# Sequential Edits to a Nanobody Against a GIY-YIG Nuclease Family Protein

The target was a GIY-YIG nuclease family protein from Ramlibacter sp. WS9; the sequence shown may be one domain of it. Residues are numbered sequentially along each chain.

Target sequence: MASVTPYWLYLLECEGGVYYAGIALDVEQRFFQHVFGLGAKFTRSRPPLRVLAAREYLSKGDALRAELRLKALPRSSKLGFFEVEAKTRLA

Starting nanobody sequence: QVQLQESGGGLVQAGGSLRLSCAVSGIDFSLHDMYWYRQAPGKQRELVAIITTSGLEGYADSAKGRFTISRDNTKNTVYLQMDNLKPEDTAVYYCNATEGPARYWGQGTQVTVSS

Modelled complex:
């Protein structure tokens, strides 16, 4: 049986208090890409400060569908999407 | 108040080594990712290295293989070991931590590498 490699949906806090959402196989590695300006156009202009939350999905398709739902939410509701991860947030 | 104090800079010949330290107070150090930046005269400040709360390390391409970031949570200190130094490493080096939407900076320590 092949191993399943989960995809993660993640939320960053960026400079100025704005949020950025994405998906990745490895959230910390992707965060480093953003931090060094190798991630996305948005995060090059608004550097990330920290990972606020992440949630594991069994497939890329599931993570992408979740990303669409997250991006449709108002900012005030985005962290609540990760309620379990937000309650265990460190730093 | 968050305070960061860099030390360990100085003048060194090319090929030499320096170890920078940054003492941090006013926050729970173990809960914060730590960063080293540098700024050369006339250039923009650039990220050199990051170490996460779990100890995962990231480096700029210009630093890979030569610089090592580390942390000691019992001393509230982050370090940057710099080996095989080159004249282009000459800069003021700053440590940095984030709290909420803001970054906090130290005063910097000058590193000068002579040819």
């Amino acid at each position: 049986m092949a191993s399943v490699t989960p995809y993660w949906l993640y939320l960053l806090e960026c400079e100025g208090g704005v949020y950025y959402a994405g998906i990745a196989l490895d959230v910390e590695q992707r965060f480093f890409q953003h931090v060094f300006g190798l991630g996305a156009k948005f995060t090059r202009s608004r550097p990330p400060l920290r990972v606020l939350a992440a949630r594991e999905y069994l497939s890329k398709g599931d993570a992408l569908r979740a990303e669409l739902r997250l991006k449709a939410l108002p900012r005030s509701s985005k962290l609540g999407f990760f309620e379990v991860e937000a309650k265990t947030r460190l730093a | 108040q968050v305070q960061l104090q860099e030390s360990g800079g100085g003048l060194v010949q090319a090929g030499g080594s320096l170890r920078l330290s940054c003492a941090v107070s006013g926050i729970d150090f173990s809960l914060h990712d730590m960063y080293w930046y540098r700024q050369a005269p006339g250039k923009q400040r650039e990220l050199v290295a990051i170490i996460t709360t779990s100890g995962l390390e990231g480096y700029a391409d210009s630093a890979k293989g030569r610089f090592t970031i580390s942390r000691d949570n019992t001393k509230n200190t982050v370090y940057l070991q710099m080996d095989n130094l080159k004249p282009e490493d000459t800069a003021v080096y700053y440590c940095n931590a984030t709290e909420g939407p803001a970054r906090y900076w130290g005063q910097g320590t000058q590193v000068t590498v002579s040819s």

No laboratory measurements informed this note: the structures and the effects on binding were all computed.

## Aspartate 33 to glycine

When aspartate 33 to glycine was introduced into the starting design, the first parent, binding to the target was predicted to weaken. Asp33, in CDR1, had made only slight contact with the target's Phe31. The variant's interface was not modeled with confidence, so its contacts could not be compared. Glycine has no side chain to offer Phe31, which may have contributed. The parent was kept.

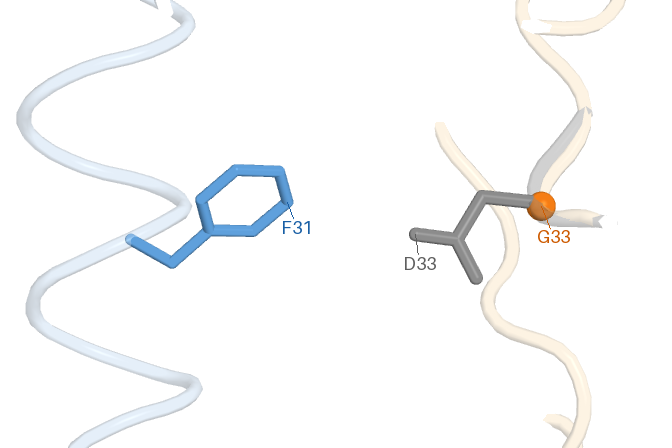
Close-up of aspartate 33 to glycine, laid onto the earlier design's pose, with the old residue in gray, the new one in orange and the target's Phe31 in blue. Each close-up shows one of several predicted models, with close polar atoms joined by dashes; a bond that most other predictions lack is treated as absent in the text.

## Threonine 52 to leucine

In terms of predicted binding, threonine 52 to leucine was an improvement over the parent. Thr52, in CDR2, had packed against the target's Phe32 alone. Leu52 packed against Phe32, Phe31 and Glu28. The larger, greasier side chain probably suited the two phenylalanines better than the small, polar threonine did. Leucine 52 was carried forward in a new parent.

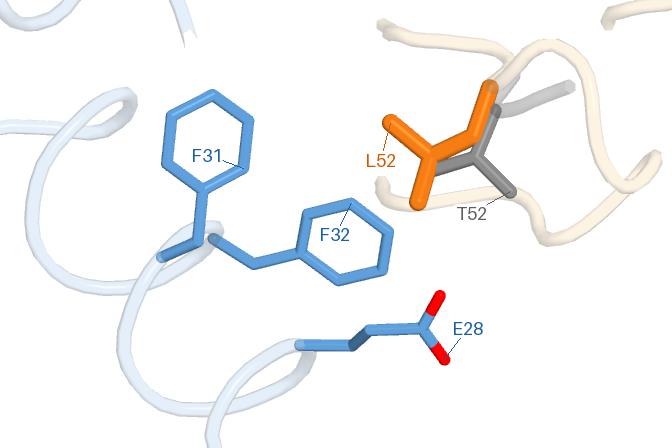
Close-up of threonine 52 to leucine, with the target's Glu28, Phe31 and Phe32.

## Leucine 56 to tyrosine

What was modeled here was leucine 56 to tyrosine, and it appeared to impair predicted binding to the target. In the parent, Leu56 of CDR2 packed against the target's Glu28 and Phe32. No reliable placement emerged for the variant, leaving the fate of those contacts unknown. Tyrosine is bulkier and more polar than leucine, and may have fitted less well here. Leucine 56 was retained.

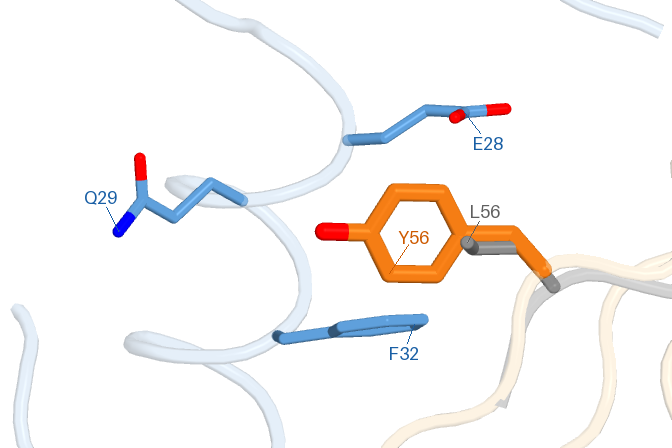
Close-up of leucine 56 to tyrosine, with the target's Glu28, Gln29 and Phe32.

## Glycine 100 to tyrosine

There was reason to expect, from the predictions, that glycine 100 to tyrosine made binding to the target much weaker. Gly100, in CDR3, had used its backbone to hydrogen bond to the target's Arg50. The variant's interface could not be modeled confidently. A large aromatic side chain where there had been none may have been hard to accommodate. The edit was dropped.

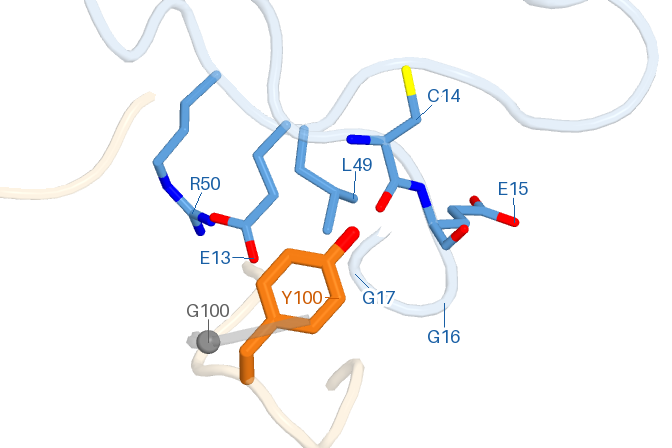
Close-up of glycine 100 to tyrosine, laid onto the earlier design's pose, with the target's Glu13, Cys14, Glu15, Gly16, Gly17, Leu49 and Arg50.

## Aspartate 33 to tyrosine

The aspartate 33 to tyrosine variant was scored, and the predicted verdict was strongly beneficial. Asp33 had no steady contact with the target in the parent. Tyr33 packed against the target's Phe31 and Arg50, and its side chain hydrogen bonded to the backbone of Val51. Binder Ile50 also gained packing on Phe31.

There were losses in CDR3: the hydrogen bonds from Thr98 and the Gly100 backbone to Arg50, and the one from Arg103 to the backbone of Pro48. The likeliest reason for the net gain is that tyrosine supplied both an aromatic surface and a polar group where aspartate had supplied neither contact. Tyrosine 33 joined leucine 52 in the new parent.

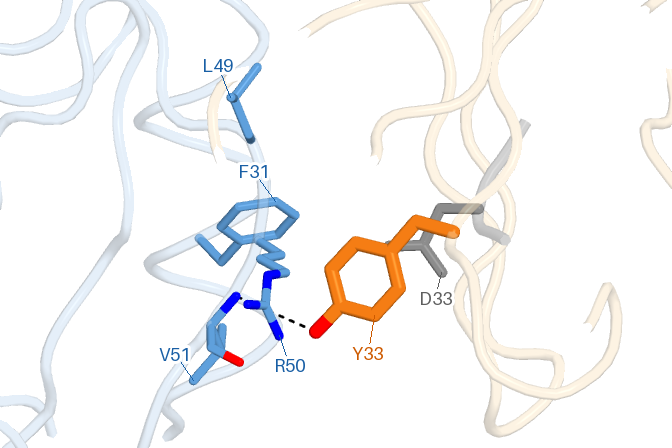
Close-up of aspartate 33 to tyrosine, with the target's Phe31, Leu49, Arg50 and Val51.

## Glycine 58 to serine

It was binding to the target that was assessed for the glycine 58 to serine variant, which was predicted to bind about as strongly as the parent. Gly58, in CDR2, had lightly touched the target's Phe32 and Phe36. Ser58 packed more firmly against Phe32. Serine is small and polar, so the added contact with an aromatic residue was perhaps worth little. The parent kept glycine 58.

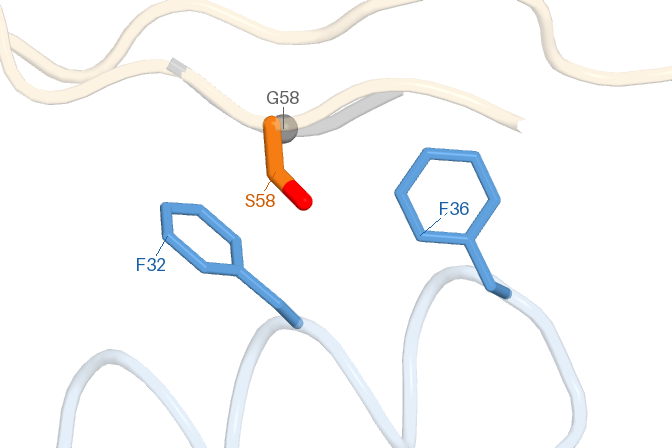
Close-up of glycine 58 to serine, with the target's Phe32 and Phe36.

## Tyrosine 33 to valine, threonine 98 to aspartate, arginine 103 to lysine

When tyrosine 33 to valine, threonine 98 to aspartate and arginine 103 to lysine were introduced together into the parent, binding to the target was predicted to weaken greatly. Tyr33 had packed on the target's Phe31 and Arg50 and hydrogen bonded to the Val51 backbone. In CDR3, Thr98 had packed on Leu49, while Arg103 had packed there too and formed a salt bridge with Glu15.

The variant gave no dependable interface. Valine can make neither the aromatic contact nor the side-chain hydrogen bond of tyrosine, a plausible part of the loss, but the three effects could not be separated. None of the edits was kept.

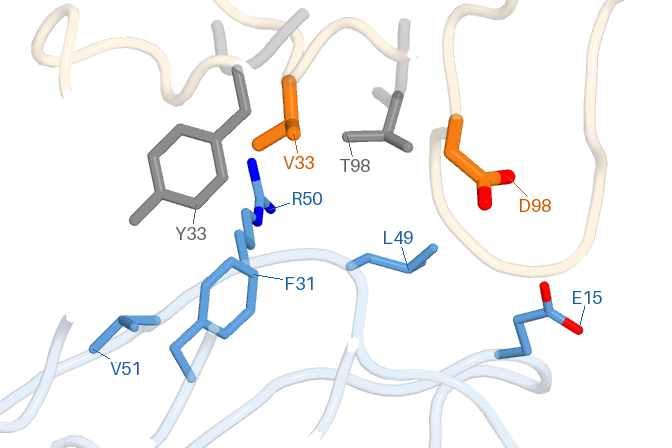
Close-up of tyrosine 33 to valine and threonine 98 to aspartate, with the target's Glu15, Phe31, Leu49, Arg50 and Val51.

## Leucine 52 to arginine, threonine 98 to tryptophan, proline 101 to isoleucine

In terms of predicted binding, the combination of leucine 52 to arginine, threonine 98 to tryptophan and proline 101 to isoleucine was a large step backward from the parent. Leu52 had packed on the target's Glu28, Phe31 and Phe32, Thr98 on Leu49, and Pro101, in CDR3, on Gly17. The new contacts could not be modeled reliably. Placing a charged arginine against two phenylalanines may have cost binding, though the other edits could equally have contributed. The parent stood.

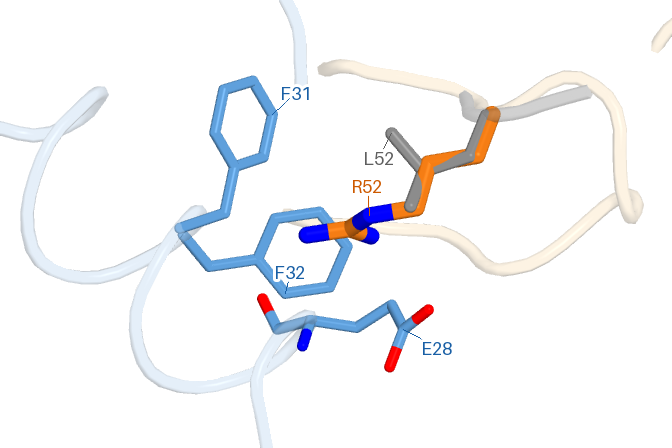
Close-up of leucine 52 to arginine, laid onto the earlier design's pose, with the target's Glu28, Phe31 and Phe32.

## Glycine 100 to asparagine

What was modeled in this case was glycine 100 to asparagine, and it appeared to impair predicted binding to the target. By this stage Gly100 only grazed the target's Glu13 and Leu49. Asn100 packed against Glu13, so the variant gained a contact yet fared worse, and the contacts do not explain why. The parent kept glycine 100.

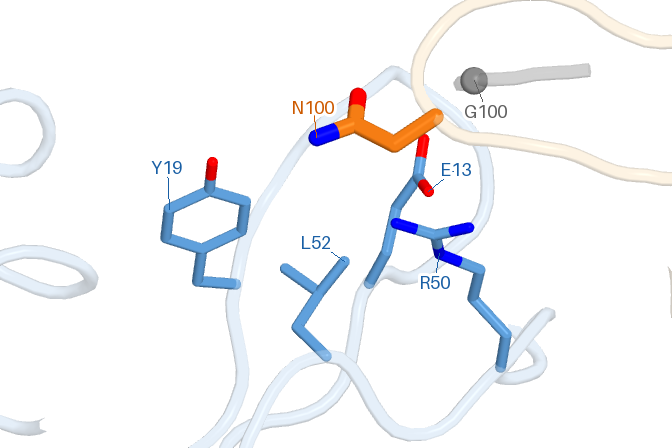
Close-up of glycine 100 to asparagine, with the target's Glu13, Tyr19, Arg50 and Leu52.

## Tyrosine 33 to glutamate, tyrosine 35 to leucine, isoleucine 50 to tyrosine

There was reason to expect, again from prediction, that tyrosine 33 to glutamate, tyrosine 35 to leucine and isoleucine 50 to tyrosine together made binding to the target much weaker. Tyr33 had contacted the target's Phe31, Arg50 and Val51. Tyr35, also in CDR1, had hydrogen bonded through its side chain to the backbone of Leu49, and Ile50, in CDR2, had packed on Phe31, Phe32 and Phe36.

No trustworthy interface was obtained. Leucine cannot form the side-chain hydrogen bond that Tyr35 had made, which may account for some of the loss, but no single edit can be held responsible. All three were discarded.

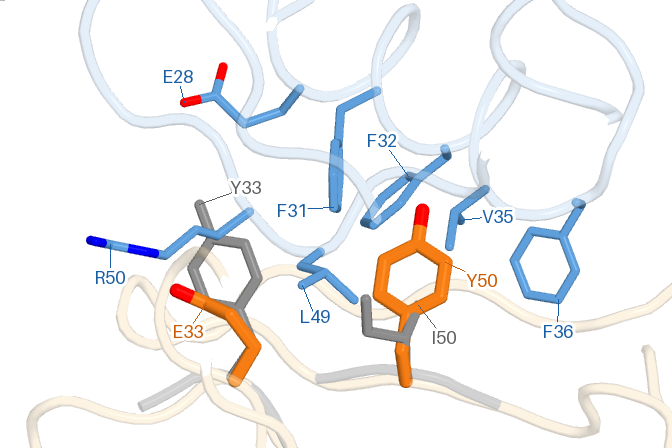
Close-up of tyrosine 33 to glutamate and isoleucine 50 to tyrosine, laid onto the earlier design's pose, with the target's Glu28, Phe31, Phe32, Val35, Phe36, Leu49 and Arg50.

## Leucine 52 to threonine, tyrosine 59 to valine, threonine 98 to phenylalanine

The variant with leucine 52 to threonine, tyrosine 59 to valine and threonine 98 to phenylalanine was scored, and the predicted verdict was strongly detrimental. Leu52 had packed on the target's Glu28, Phe31 and Phe32, and Thr98 on Leu49, while Tyr59 of CDR2 had barely met Phe36. The variant's contacts remained uncertain. Restoring the smaller, polar threonine at position 52 probably sacrificed nonpolar contact, but the other two edits clouded the comparison. The parent was unchanged.

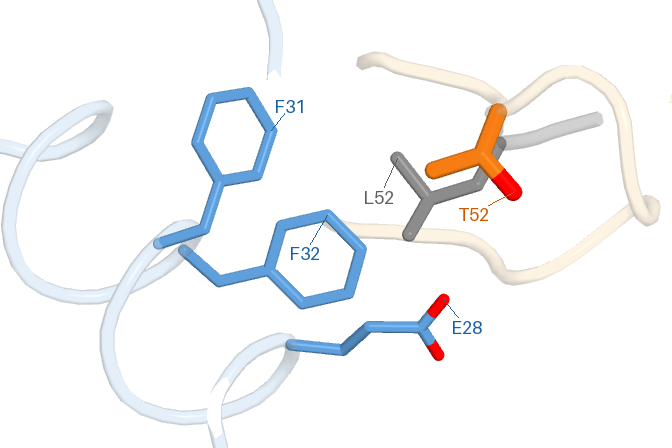
Close-up of leucine 52 to threonine, with the target's Glu28, Phe31 and Phe32.

## Arginine 103 to lysine

It was binding to the target that was assessed for the arginine 103 to lysine variant, which was predicted to bind far less strongly than the parent. Arg103 had paired with the target's Glu15 in a salt bridge and packed on Leu49. Lys103 kept both contacts and added packing on Glu15, but Tyr33 lost its hydrogen bond to the Val51 backbone.

That loss may have contributed, although the contacts do not fully explain so large a drop. Positive charge alone evidently did not replace arginine in the predictions. Arginine 103 stayed.

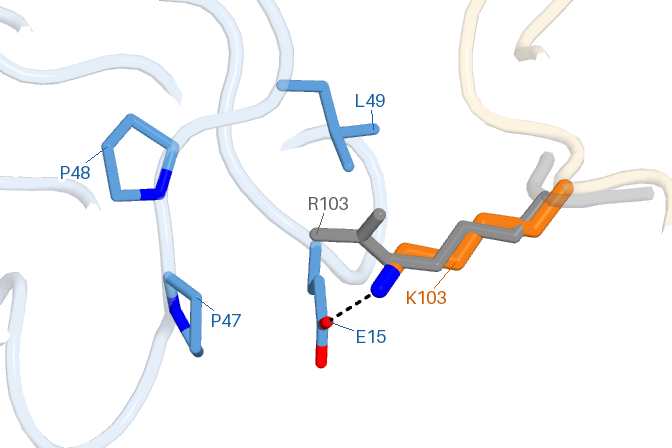
Close-up of arginine 103 to lysine, with the target's Glu15, Pro47, Pro48 and Leu49.

## Tyrosine 33 to asparagine, leucine 56 to arginine, glutamate 57 to threonine

When tyrosine 33 to asparagine, leucine 56 to arginine and glutamate 57 to threonine were introduced into the parent, binding to the target was predicted to weaken greatly. Asn33 only grazed the target's Phe31, Leu49 and Arg50, and the hydrogen bond to the Val51 backbone was gone. Position 57, in CDR2, touched Phe32 only lightly before and after.

Arg56, by contrast, retained leucine's packing on Glu28 and Phe32 and added salt bridges with Asp26 and Glu28; binder Ser54 also hydrogen bonded to Glu28. These gains did not offset the overall loss, perhaps because asparagine lacks tyrosine's aromatic ring. The parent was retained.

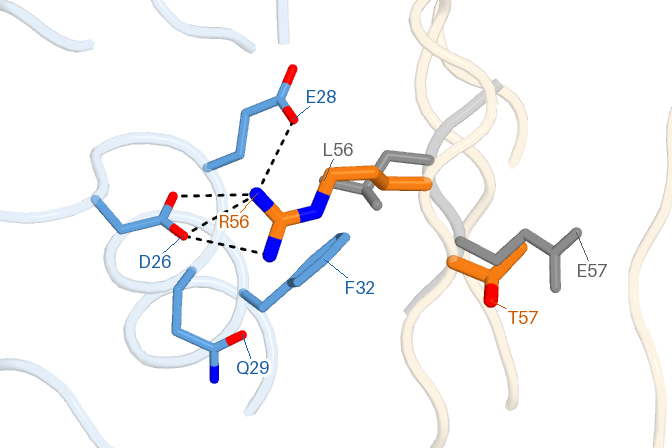
Close-up of leucine 56 to arginine and glutamate 57 to threonine, with the target's Asp26, Glu28, Gln29 and Phe32.

## Isoleucine 50 to valine, leucine 56 to tyrosine, tyrosine 59 to leucine

In terms of predicted binding, isoleucine 50 to valine, leucine 56 to tyrosine and tyrosine 59 to leucine were together neither a clear gain nor a clear loss relative to the parent. Val50 kept packing on the target's Phe32 and Phe36 but lost Phe31. Tyr56 kept Glu28 but lost Phe32, and Leu59 touched Phe36 as lightly as Tyr59 had.

Valine is nonpolar like isoleucine, which may be why much of the packing at position 50 survived. The near-neutral total could still hide opposing effects. The parent was not replaced.

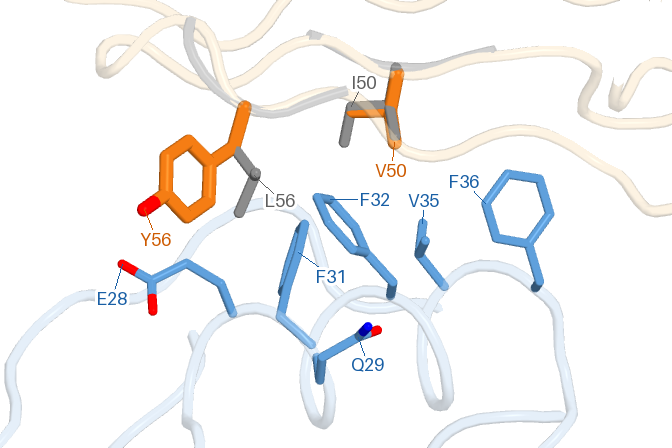
Close-up of isoleucine 50 to valine and leucine 56 to tyrosine, with the target's Glu28, Gln29, Phe31, Phe32, Val35 and Phe36.

## Arginine 103 to serine

What was modeled here was arginine 103 to serine, and it appeared to impair predicted binding to the target severely. Ser103 retained only a faint contact with the target's Arg50, losing the salt bridge with Glu15 and the packing on Leu49. The whole binder also shifted. Tyr33 gave up Arg50 and its hydrogen bond to the Val51 backbone, packing instead on Glu28 and the Val51 side of the site, while binder Leu47 lost Val35.

A new hydrogen bond from binder Thr53 to Glu28 did not compensate. Serine carries no charge with which to pair with Glu15, a likely contributor to the loss. The parent again kept arginine 103.

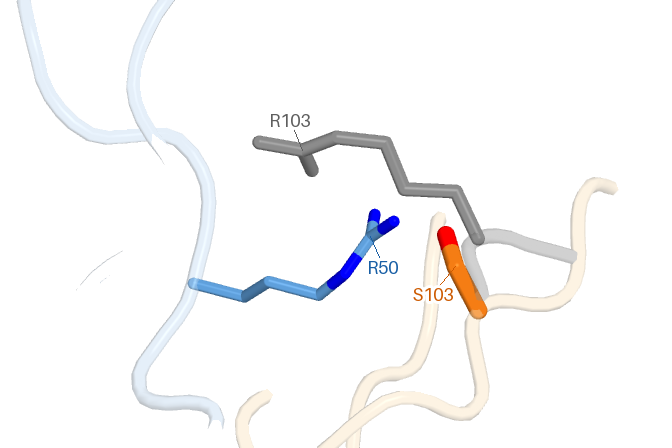
Close-up of arginine 103 to serine, with the old binder laid onto the new pose and the target's Arg50 shown.

## Tyrosine 33 to asparagine, glutamate 57 to threonine, glutamate 99 to valine

There was reason to expect, on the computed evidence, that tyrosine 33 to asparagine, glutamate 57 to threonine and glutamate 99 to valine together made binding to the target much weaker. Tyr33 had made substantial contacts with the target's Phe31, Arg50 and Val51; Glu57 had only brushed Phe32, and Glu99, in CDR3, had no steady contact. The variant's interface was too uncertain to compare. Loss of the aromatic side chain at position 33 is a reasonable suspect, not an isolated cause. No edit was adopted.

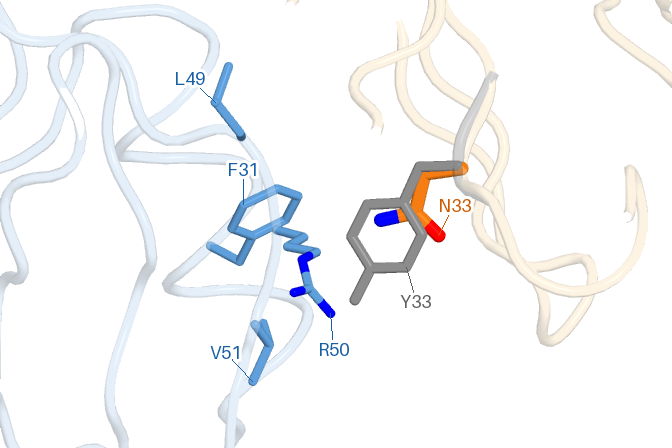
Close-up of tyrosine 33 to asparagine, laid onto the earlier design's pose, with the target's Phe31, Leu49, Arg50 and Val51.

## Tyrosine 33 to asparagine, glutamate 57 to serine, glycine 58 to serine

The variant with tyrosine 33 to asparagine, glutamate 57 to serine and glycine 58 to serine was scored, and the predicted verdict was strongly detrimental. Asn33 again made only light contact with the target's Phe31, Leu49 and Arg50, without the hydrogen bond to Val51. Ser57 brushed Phe32 as Glu57 had, Ser58 packed on Phe32, and binder Ile50 gained Val35.

Since glycine 58 to serine had been near neutral alone, the loss more likely arose from the other edits, with asparagine's missing aromatic surface a probable factor. The parent remained in place.

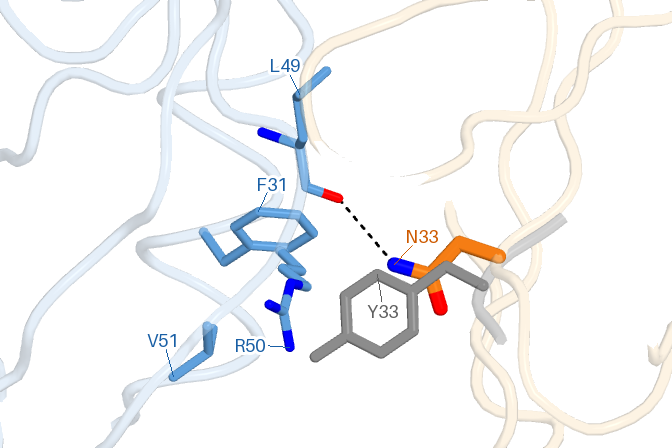
Close-up of tyrosine 33 to asparagine, with the target's Phe31, Leu49, Arg50 and Val51.

## Leucine 56 to valine

It was binding to the target that was assessed for the leucine 56 to valine variant, which was predicted to bind less strongly than the parent. Val56 still packed on the target's Glu28 and Phe32, and binder Ser54 gained a hydrogen bond to Glu28. The listed contacts therefore do not account for the loss; valine's smaller nonpolar surface is one possibility. Leucine 56 was kept.

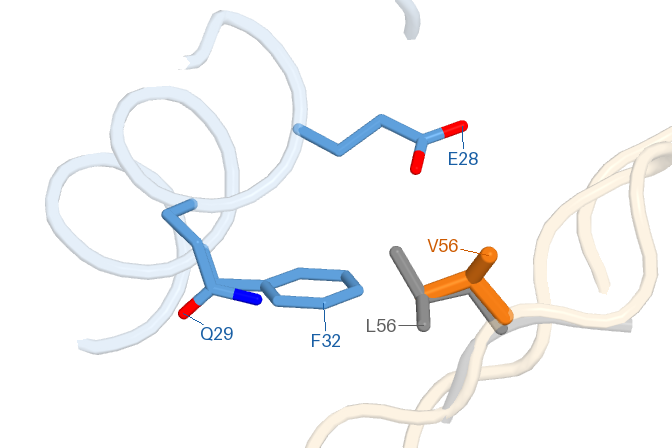
Close-up of leucine 56 to valine, with the target's Glu28, Gln29 and Phe32.

## Leucine 31 to lysine, leucine 56 to arginine, glycine 58 to serine

When leucine 31 to lysine, leucine 56 to arginine and glycine 58 to serine were introduced together into the parent, binding to the target was predicted to improve. Arg56 kept the packing on the target's Glu28 and Phe32 and formed salt bridges with Asp26 and Glu28. Ser58 packed on Phe32, and binder Ser54 hydrogen bonded to Glu28. Position 31, in CDR1, had no steady contact before or after.

The positive charge of arginine beside two acidic residues offers a plausible explanation, but the contribution of lysine 31 was not isolated. All three edits were carried forward.

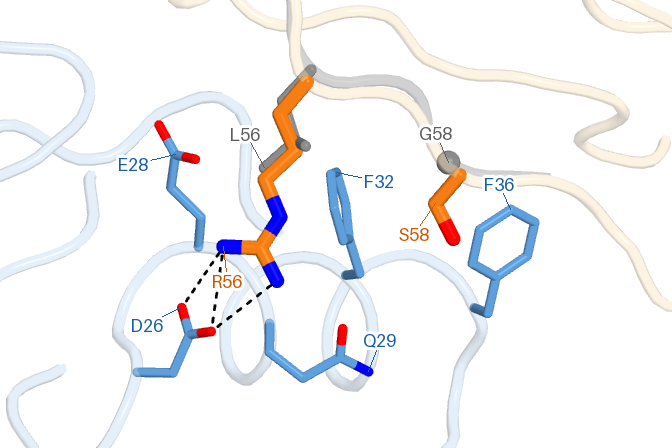
Close-up of leucine 56 to arginine and glycine 58 to serine, with the target's Asp26, Glu28, Gln29, Phe32 and Phe36.

## The final design

This last parent was the best design overall, with predicted binding far stronger than that of the starting nanobody. It combined lysine 31, tyrosine 33, leucine 52, arginine 56 and serine 58, and its interface was modeled with confidence.

Final nanobody sequence: QVQLQESGGGLVQAGGSLRLSCAVSGIDFSKHYMYWYRQAPGKQRELVAIILTSGRESYADSAKGRFTISRDNTKNTVYLQMDNLKPEDTAVYYCNATEGPARYWGQGTQVTVSS

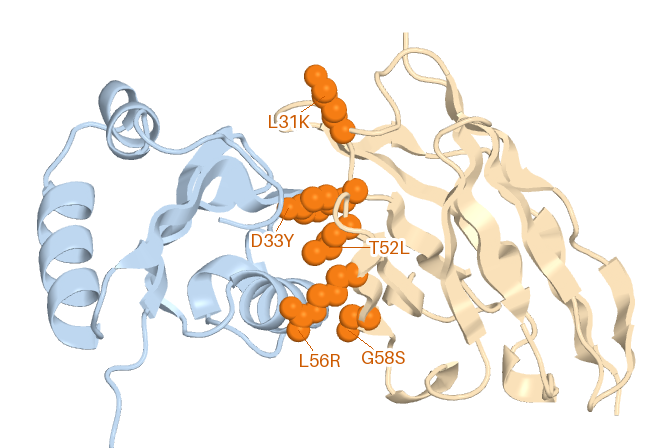
The whole final complex, with the target in pale blue, the binder in pale orange and the side chains that differ from the starting design as orange spheres.

## What this target wants from a binder

The predictions favored a binder that set nonpolar and aromatic side chains against the target's Phe31, Phe32 and Phe36, and positive charge against its acidic residues. Position 33 called for tyrosine: it gave a large gain on its own, while valine, glutamate and asparagine appeared only in combinations that lost heavily. Position 52 favored leucine over threonine; arginine there was tested only alongside other edits. A nonpolar residue at position 50 was compatible with good predicted binding, and valine was tolerated in a near-neutral combination.

Arginine 103, facing the target's Glu15, was the clearest requirement in CDR3, since both lysine and serine alone cost much. Arginine at 56 suited the acidic pair Asp26 and Glu28, but its benefit was seen only in company and did not rescue a variant lacking tyrosine 33. Valine at 56 was unfavorable, as was tyrosine when tried alone. Glycine was best left at position 100, where tyrosine and asparagine both weakened predicted binding. Serine at 58 was acceptable, not a proven source of gain.

Tyr35 and Thr98 made contacts worth preserving, but their replacements were never tested singly, so how much each matters remains open. The same caution applies to positions 31, 57, 59, 99 and 101.